Researcher: The target is the BRCT domain of DNA ligase from Fusobacterium nucleatum subsp. nucleatum, and the binder is a nanobody.

Target sequence: NVNPNFVGKNFLFTGTLKHFTREQIKEEIEKLGGKNLSSVSKNLDYLIVGEKAGSKLKKAQEIPTIKILTEEEFIELKDKFD

Starting nanobody: EVQLVESGGGLVQPGGSLRLSCAASGGTISRSFMGWFRQAPGKEREFVAAILVRLSVTAYADSVKGRFTISADNSKNTAYLQMNSLKPEDTAVYYCAKRSLGLSTDWGQGTLVTVSS

In silico complex, binder last:
Amino acid sequence: NVNPNFVGKNFLFTGTLKHFTREQIKEEIEKLGGKNLSSVSKNLDYLIVGEKAGSKLKKAQEIPTIKILTEEEFIELKDKFD
Amino acid sequence: EVQLVESGGGLVQPGGSLRLSCAASGGTISRSFMGWFRQAPGKEREFVAAILVRLSVTAYADSVKGRFTISADNSKNTAYLQMNSLKPEDTAVYYCAKRSLGLSTDWGQGTLVTVSS
Repeated sequence: NVNPNFVGKNFLFTGTLKHFTREQIKEEIEKLGGKNLSSVSKNLDYLIVGEKAGSKLKKAQEIPTIKILTEEEFIELKDKFD
Repeated sequence: EVQLVESGGGLVQPGGSLRLSCAASGGTISRSFMGWFRQAPGKEREFVAAILVRLSVTAYADSVKGRFTISADNSKNTAYLQMNSLKPEDTAVYYCAKRSLGLSTDWGQGTLVTVSS
């Protein structure tokens, strides 16, 4: 019974974010029970992509288990239609 | 104009199961969040479940985790809520919601779920 959520999930962000500073998004991920990673690997669950994303996005696209979210999609998921 | 039509509500005994459906028209669900909310008499509407349809990424209220499953079928433009192990406290009117990024939420009319012995 798979119930994907943010608790216990590994996150990384890349590119320039519109709504968060680097510190703010890391704090938000931790509040949701997630963990911030420093690199793309098979252990990464979510990559949050801002503008001008580079090599981390390209690497993530090669690993099909990684879910690539826009910043706006991440915000909507965390707010639960709030 | 987006319209959402819920179905599948009814009377069920504790421990039973129901499957709710939310058929959308006037807009595709494929790039939207679909969600379920519920409102019991005398209480405020509360979040139940949501799905980002594009990626099948879900979120659940703590009270329903492990018992309820949200899903979507793009070919039928329909979202579903499978409700197992139902309890009397799940009794409520269940509302389907659709939100595209940057837009307001569209709401269905609701379907009543009554869990009673």

Where does it sit?

Modeller: Against the target's helical Glu72, Glu73, Glu76 and Leu77, strand residues Tyr46 and Lys67 to Leu69, and loop residues Lys80 and Phe81. Numbering is sequential along each chain, not an antibody scheme. All structures and outcomes here are computed, with no experimental check.

Researcher: Each candidate mutates the incumbent, the best nanobody so far. What is the impact of tyrosine in place of Phe33, methionine in place of Leu55 and tyrosine in place of Arg99?

Modeller: Strongly negative, by prediction. In the incumbent, CDR1's Phe33 rests on target Glu73, Glu76, Leu77 and Phe81. CDR2's Leu55 touches target Leu69 and hydrogen-bonds through its backbone to Lys67. CDR3's Arg99 forms a salt bridge with target Glu76 and both packs against Phe81 and hydrogen-bonds to its backbone. The candidate has no reliable pose, and no single mutation can be blamed.

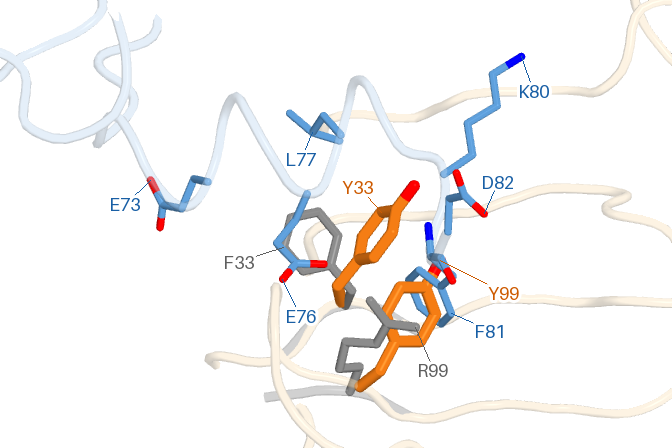
Tyrosines in place of Phe33 and Arg99, overlaid on the earlier pose near target Glu76 and Phe81, with old side chains gray, new ones orange and target residues blue. Throughout, dashed lines are the polar contacts of just the one model drawn; the text follows the consensus of the predictions, so the two can differ.

Researcher: Does phenylalanine in place of Leu52 damage the interface?

Modeller: Yes, predicted binding suffers. This CDR2 leucine lies against target Glu73. The larger, rigid ring may not fit there, though the placement is too uncertain to tell.

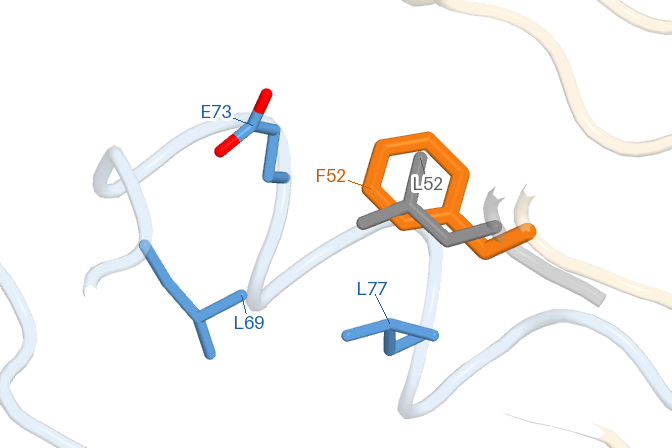
Phenylalanine in place of Leu52, near target Leu69, Glu73 and Leu77.

Researcher: With serine in place of Gly35 and alanine in place of Leu52, does binding go down?

Modeller: Yes, it is predicted to fall, and no clear pose emerges. CDR1's Gly35 only grazes target Phe81. Serine might crowd that ring, or alanine might be too short to reach target Glu73.

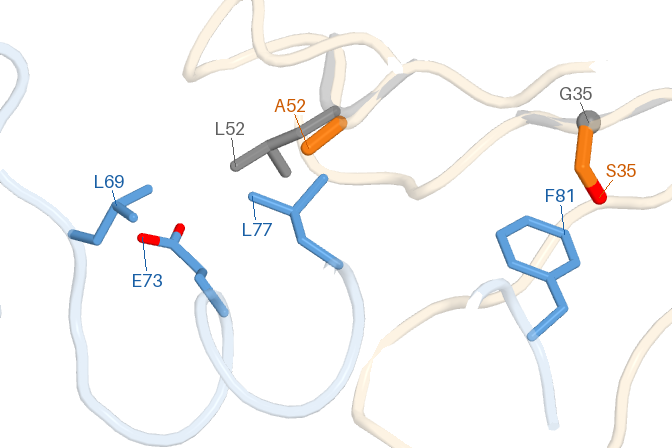
Serine 35 and alanine 52, overlaid on the earlier pose near target Glu73 and Phe81.

Researcher: Does histidine in place of Arg99 give the target a stronger partner?

Modeller: No, a weaker one is expected, with an uncertain pose. Histidine is shorter and mostly uncharged, so it probably replaces arginine poorly beside target Glu76 and Phe81.

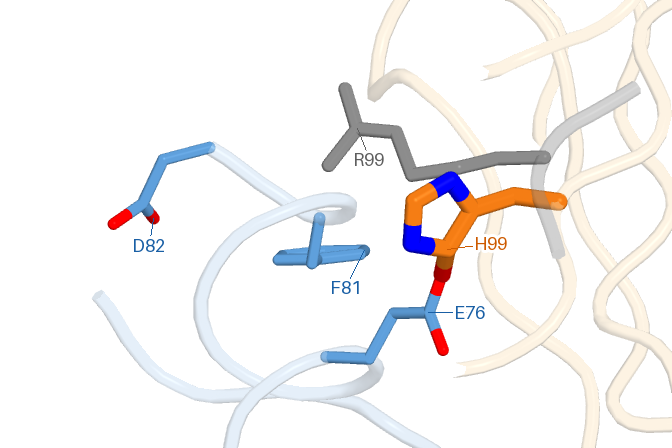
Histidine in place of Arg99, near target Glu76, Phe81 and Asp82.

Researcher: Would isoleucine in place of Leu52 bind any differently?

Modeller: Yes, far more weakly in the prediction, with no dependable pose. Isoleucine matches leucine's size but branches nearer the backbone, which suggests that shape matters against target Glu73.

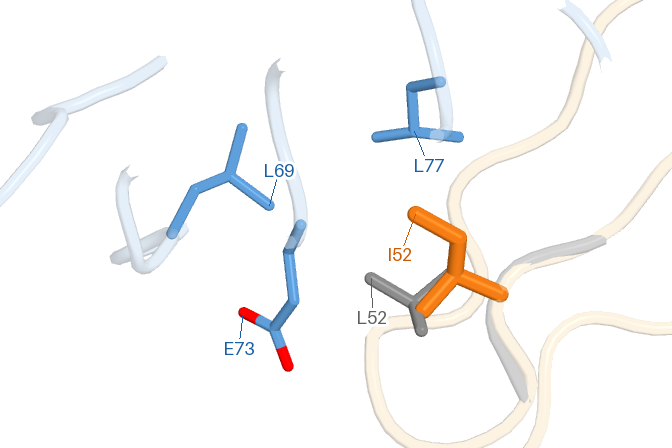
Isoleucine in place of Leu52, overlaid on the earlier pose near target Glu73 and Leu77.

Researcher: Do isoleucine in place of Val57 and asparagine in place of Leu101 disrupt association?

Modeller: No, predicted association is greatly promoted, and this becomes the incumbent. In CDR2, Val57 touches target Tyr46, Lys67 and Leu77; isoleucine keeps the last two and exchanges Tyr46 for Asn5. In CDR3, Leu101 lies on target Glu72, Glu73 and Glu76, while asparagine makes no lasting contact. Binder Ala97 also loses target Phe81, and Arg99 its hydrogen bond there. Better filling at 57 or removing a greasy group from an acidic patch could help, but this pair cannot separate them.

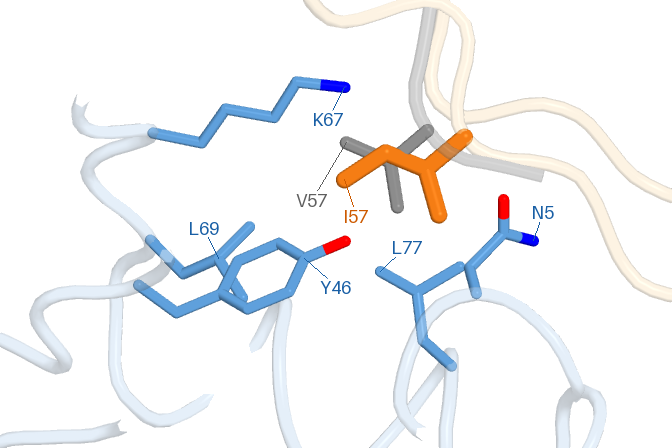
Isoleucine in place of Val57, near target Asn5, Tyr46, Lys67 and Leu77.

Researcher: What is the effect of isoleucine in place of Phe33, aspartate in place of Leu55 and glycine in place of Ser56?

Modeller: Very negative, most likely, with no settled pose. Phe33's broad ring goes, and a charge replaces the leucine lying on target Lys67 and Leu69. CDR2's Ser56 has no regular contact to lose, though glycine could loosen the loop. Any of these may contribute.

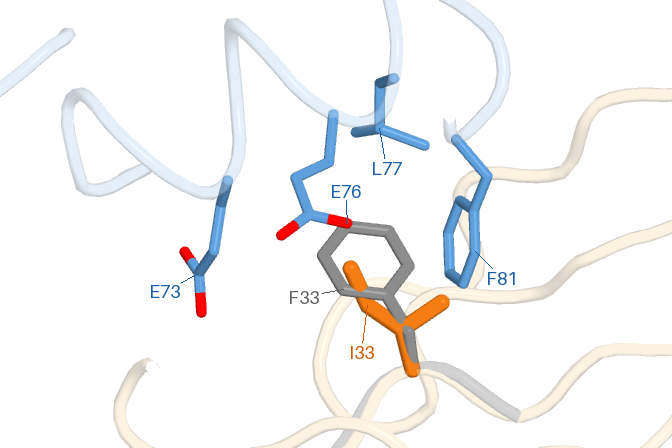
Isoleucine in place of Phe33, overlaid on the earlier pose near target Leu77 and Phe81.

Researcher: Do threonine in place of Phe33 and lysine in place of Arg54 harm the interface?

Modeller: Yes, binding likely suffers, and the nanobody docks differently. CDR2's Arg54 hydrogen-bonds to the target's Ile68 backbone and pairs with Glu73, whereas lysine merely brushes Glu72. Threonine meets target Ile68 instead of Phe33's helical patch. Losing both sets of contacts plausibly explains the shift.

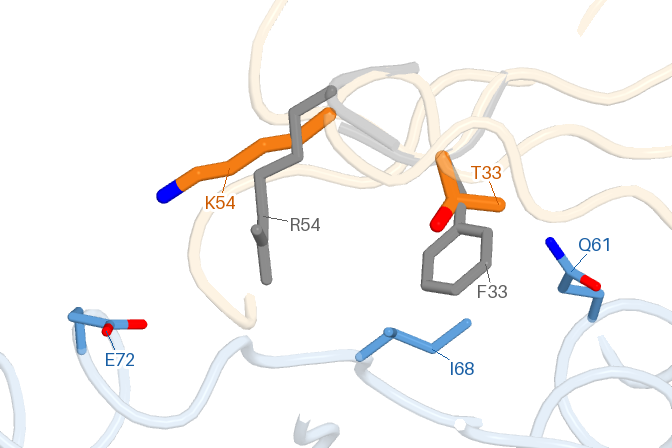
Threonine 33 and lysine 54 near target Gln61, Ile68 and Glu72, with the old binder overlaid on the new pose.

Researcher: After tyrosine in place of Arg54, proline in place of Leu55 and arginine in place of Gly102, does binding drop?

Modeller: Yes, the predicted drop is large, and no pose is trustworthy. Tyrosine cannot form Arg54's salt bridge, and proline constrains the backbone beside target Lys67. CDR3's Gly102 only skims target Glu76; whatever arginine might offer that acid, the combination loses.

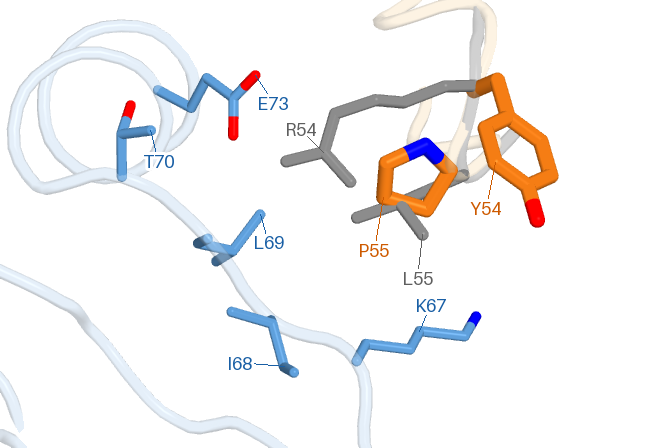
Tyrosine 54 and proline 55, overlaid on the earlier pose near target Lys67, Ile68 and Glu73.

Researcher: Does tyrosine in place of Ser32 make a stronger partner?

Modeller: Yes, a stronger one by prediction, and it becomes the incumbent. Neither side chain at this CDR1 position consistently touches the target, so contacts do not explain the gain.

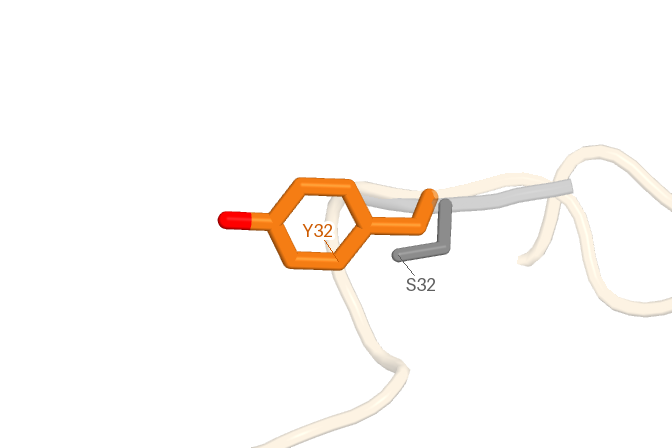
Tyrosine in place of Ser32, with no target residue close enough to draw.

Researcher: Would isoleucine in place of Phe33 and threonine in place of Ile57 change binding?

Modeller: Yes, it is modelled as far weaker, without a credible pose. Both side chains shrink where they meet target Leu77, and threonine adds polarity. Lost nonpolar packing is a reasonable inference, though their shares are unknown.

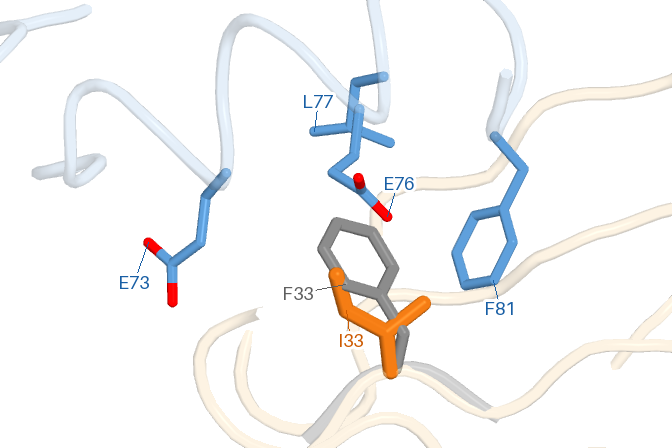
Isoleucine in place of Phe33, overlaid on the earlier pose near target Glu73, Glu76, Leu77 and Phe81.

Researcher: Do glycine in place of Phe33, proline in place of Ala50 and leucine in place of Ala59 disturb association?

Modeller: Yes, severely in the prediction, leaving the pose unresolved. In CDR2, Ala50 sits against target Phe81, and Ala59 lightly touches Asn3, Leu77 and Lys80. Glycine removes the ring entirely, proline may distort the backbone, and leucine may crowd its neighbours.

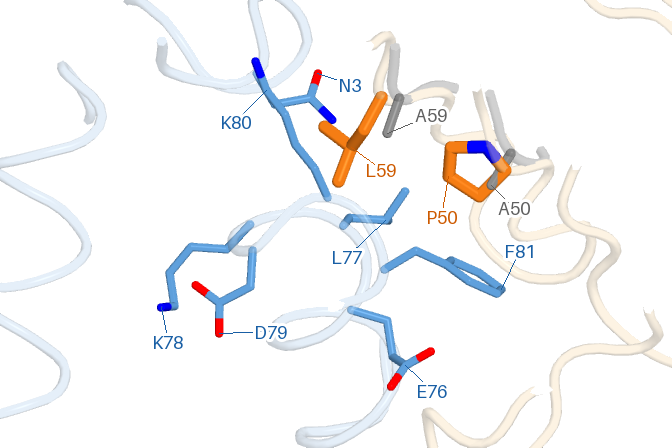
Proline 50 and leucine 59, overlaid on the earlier pose near target Asn3, Leu77, Lys80 and Phe81.

Researcher: How would you describe the impact of lysine in place of Arg99, proline in place of Asn101 and aspartate in place of Thr105?

Modeller: Positive, most likely, and all three CDR3 mutations enter the incumbent. Arg99's salt bridge to target Glu76 gives way to lysine lying against Phe81. Proline reaches target Glu72, where asparagine holds no contact, and may stiffen the loop. Position 105 has no stable contact either way. Credit cannot be divided, but that salt bridge appears dispensable here.

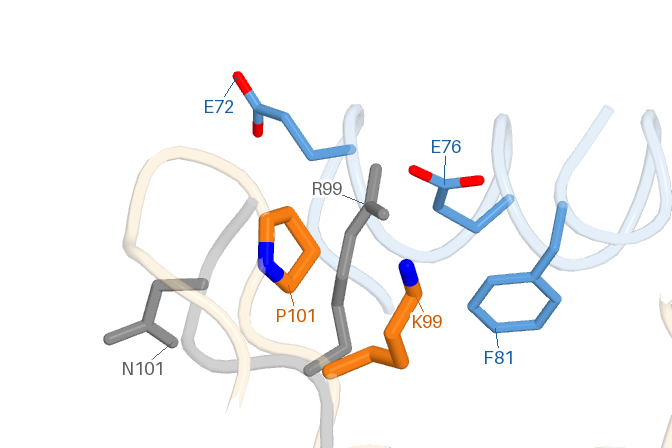
Lysine 99 and proline 101, near target Glu72, Glu76 and Phe81.

Researcher: Do tyrosine in place of Leu52, threonine in place of Arg54 and glutamate in place of Pro101 damage the interface?

Modeller: Yes, predicted binding suffers badly, and the placement is unclear. Tyrosine adds bulk beside target Glu73, threonine cannot supply arginine's charge or reach, and glutamate may be repelled by target Glu72. Each is a possible cause.

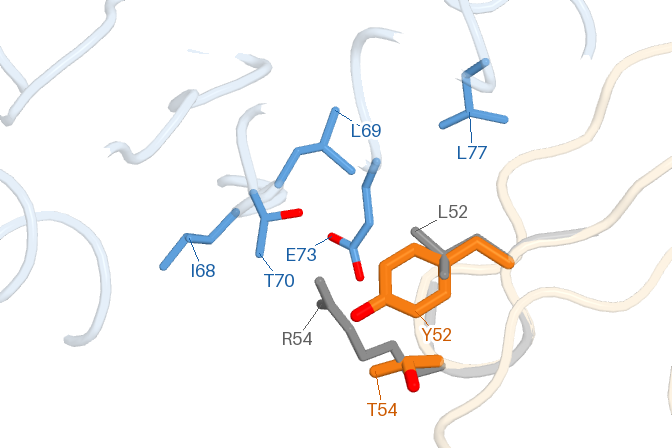
Tyrosine 52 and threonine 54, overlaid on the earlier pose near target Ile68 and Glu73.

Researcher: With valine in place of Ile57, does binding go down?

Modeller: Yes, sharply, according to the prediction. Both touch target Asn5, Lys67 and Leu77, so the partners alone do not explain it. Isoleucine's extra carbon may fill the space better, which suggests it also contributes to the earlier gain alongside Asn101.

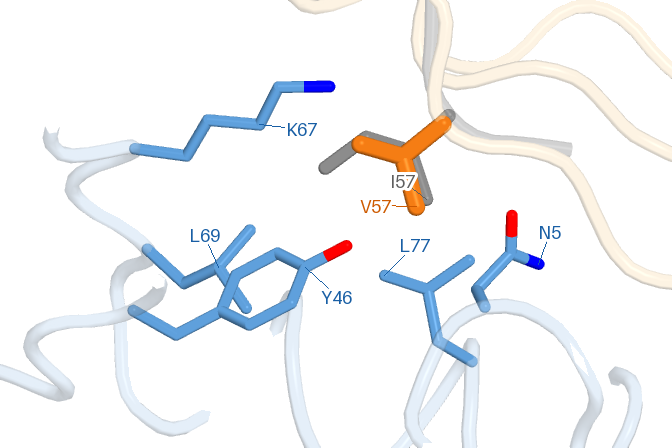
Valine in place of Ile57, near target Asn5, Lys67 and Leu77.

Researcher: Do valine in place of Ala50, arginine in place of Leu55 and tryptophan in place of Ile57 give a stronger partner?

Modeller: No, a far weaker one is expected, with no convincing pose. Valine adds bulk against target Phe81, arginine brings positive charge beside Lys67, and tryptophan may overfill the space by Leu77. None is tested alone.

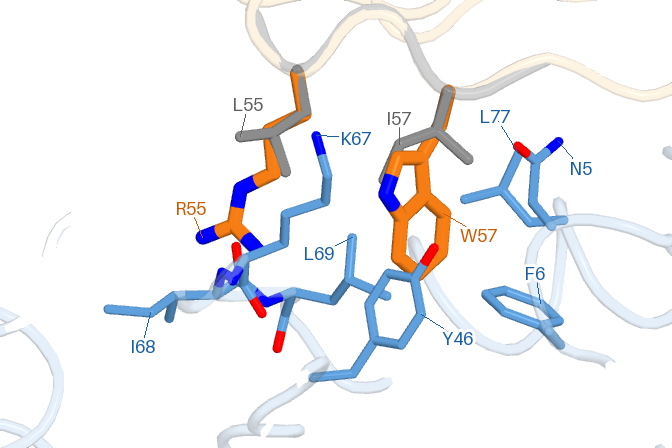
Arginine 55 and tryptophan 57, overlaid on the earlier pose near target Asn5, Lys67 and Leu77.

Researcher: Which design is best overall?

Modeller: The one carrying Tyr32, Ile57, Lys99, Pro101 and Asp105, predicted to bind far better than the start, with a confidently modelled interface.

Final nanobody: EVQLVESGGGLVQPGGSLRLSCAASGGTISRYFMGWFRQAPGKEREFVAAILVRLSITAYADSVKGRFTISADNSKNTAYLQMNSLKPEDTAVYYCAKKSPGLSDDWGQGTLVTVSS

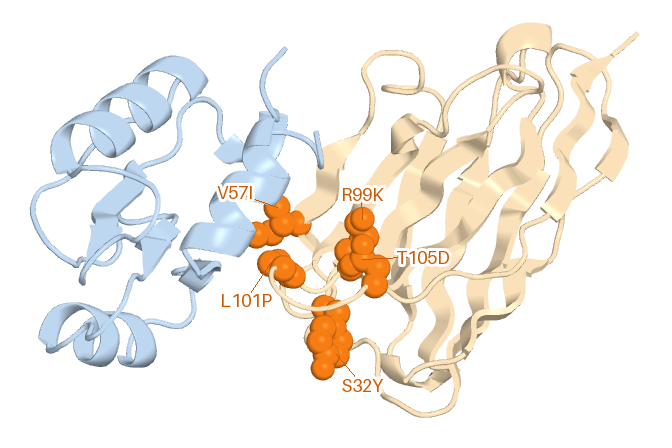
The final complex, target pale blue and binder pale orange, with side chains that differ from the start as orange spheres.

Researcher: What does this target want from a binder?

Modeller: The predictions favor close-fitting nonpolar side chains around target Leu77 and Phe81: aromatic Phe33, framework Phe47, small Ala50 and Ile57. They favor leucine at 52 against target Glu73, and Arg54 linking that glutamate to the Ile68 backbone. At the edges, binder Leu55 meets target Lys67, Thr58 hydrogen-bonds through its backbone to Asn3 and Asn5, and framework Asp62 pairs with Lys80. A long, positive side chain seems to suit 99, with Pro101 beside target Glu72, and Tyr32 helps without steady contact.

The predictions argue against shrinking Ile57, reshaping Leu52 or putting histidine at 99. Every candidate replacing Phe33, Arg54 or Leu55 also fares worse, but always with other mutations, so the case for keeping each is less direct.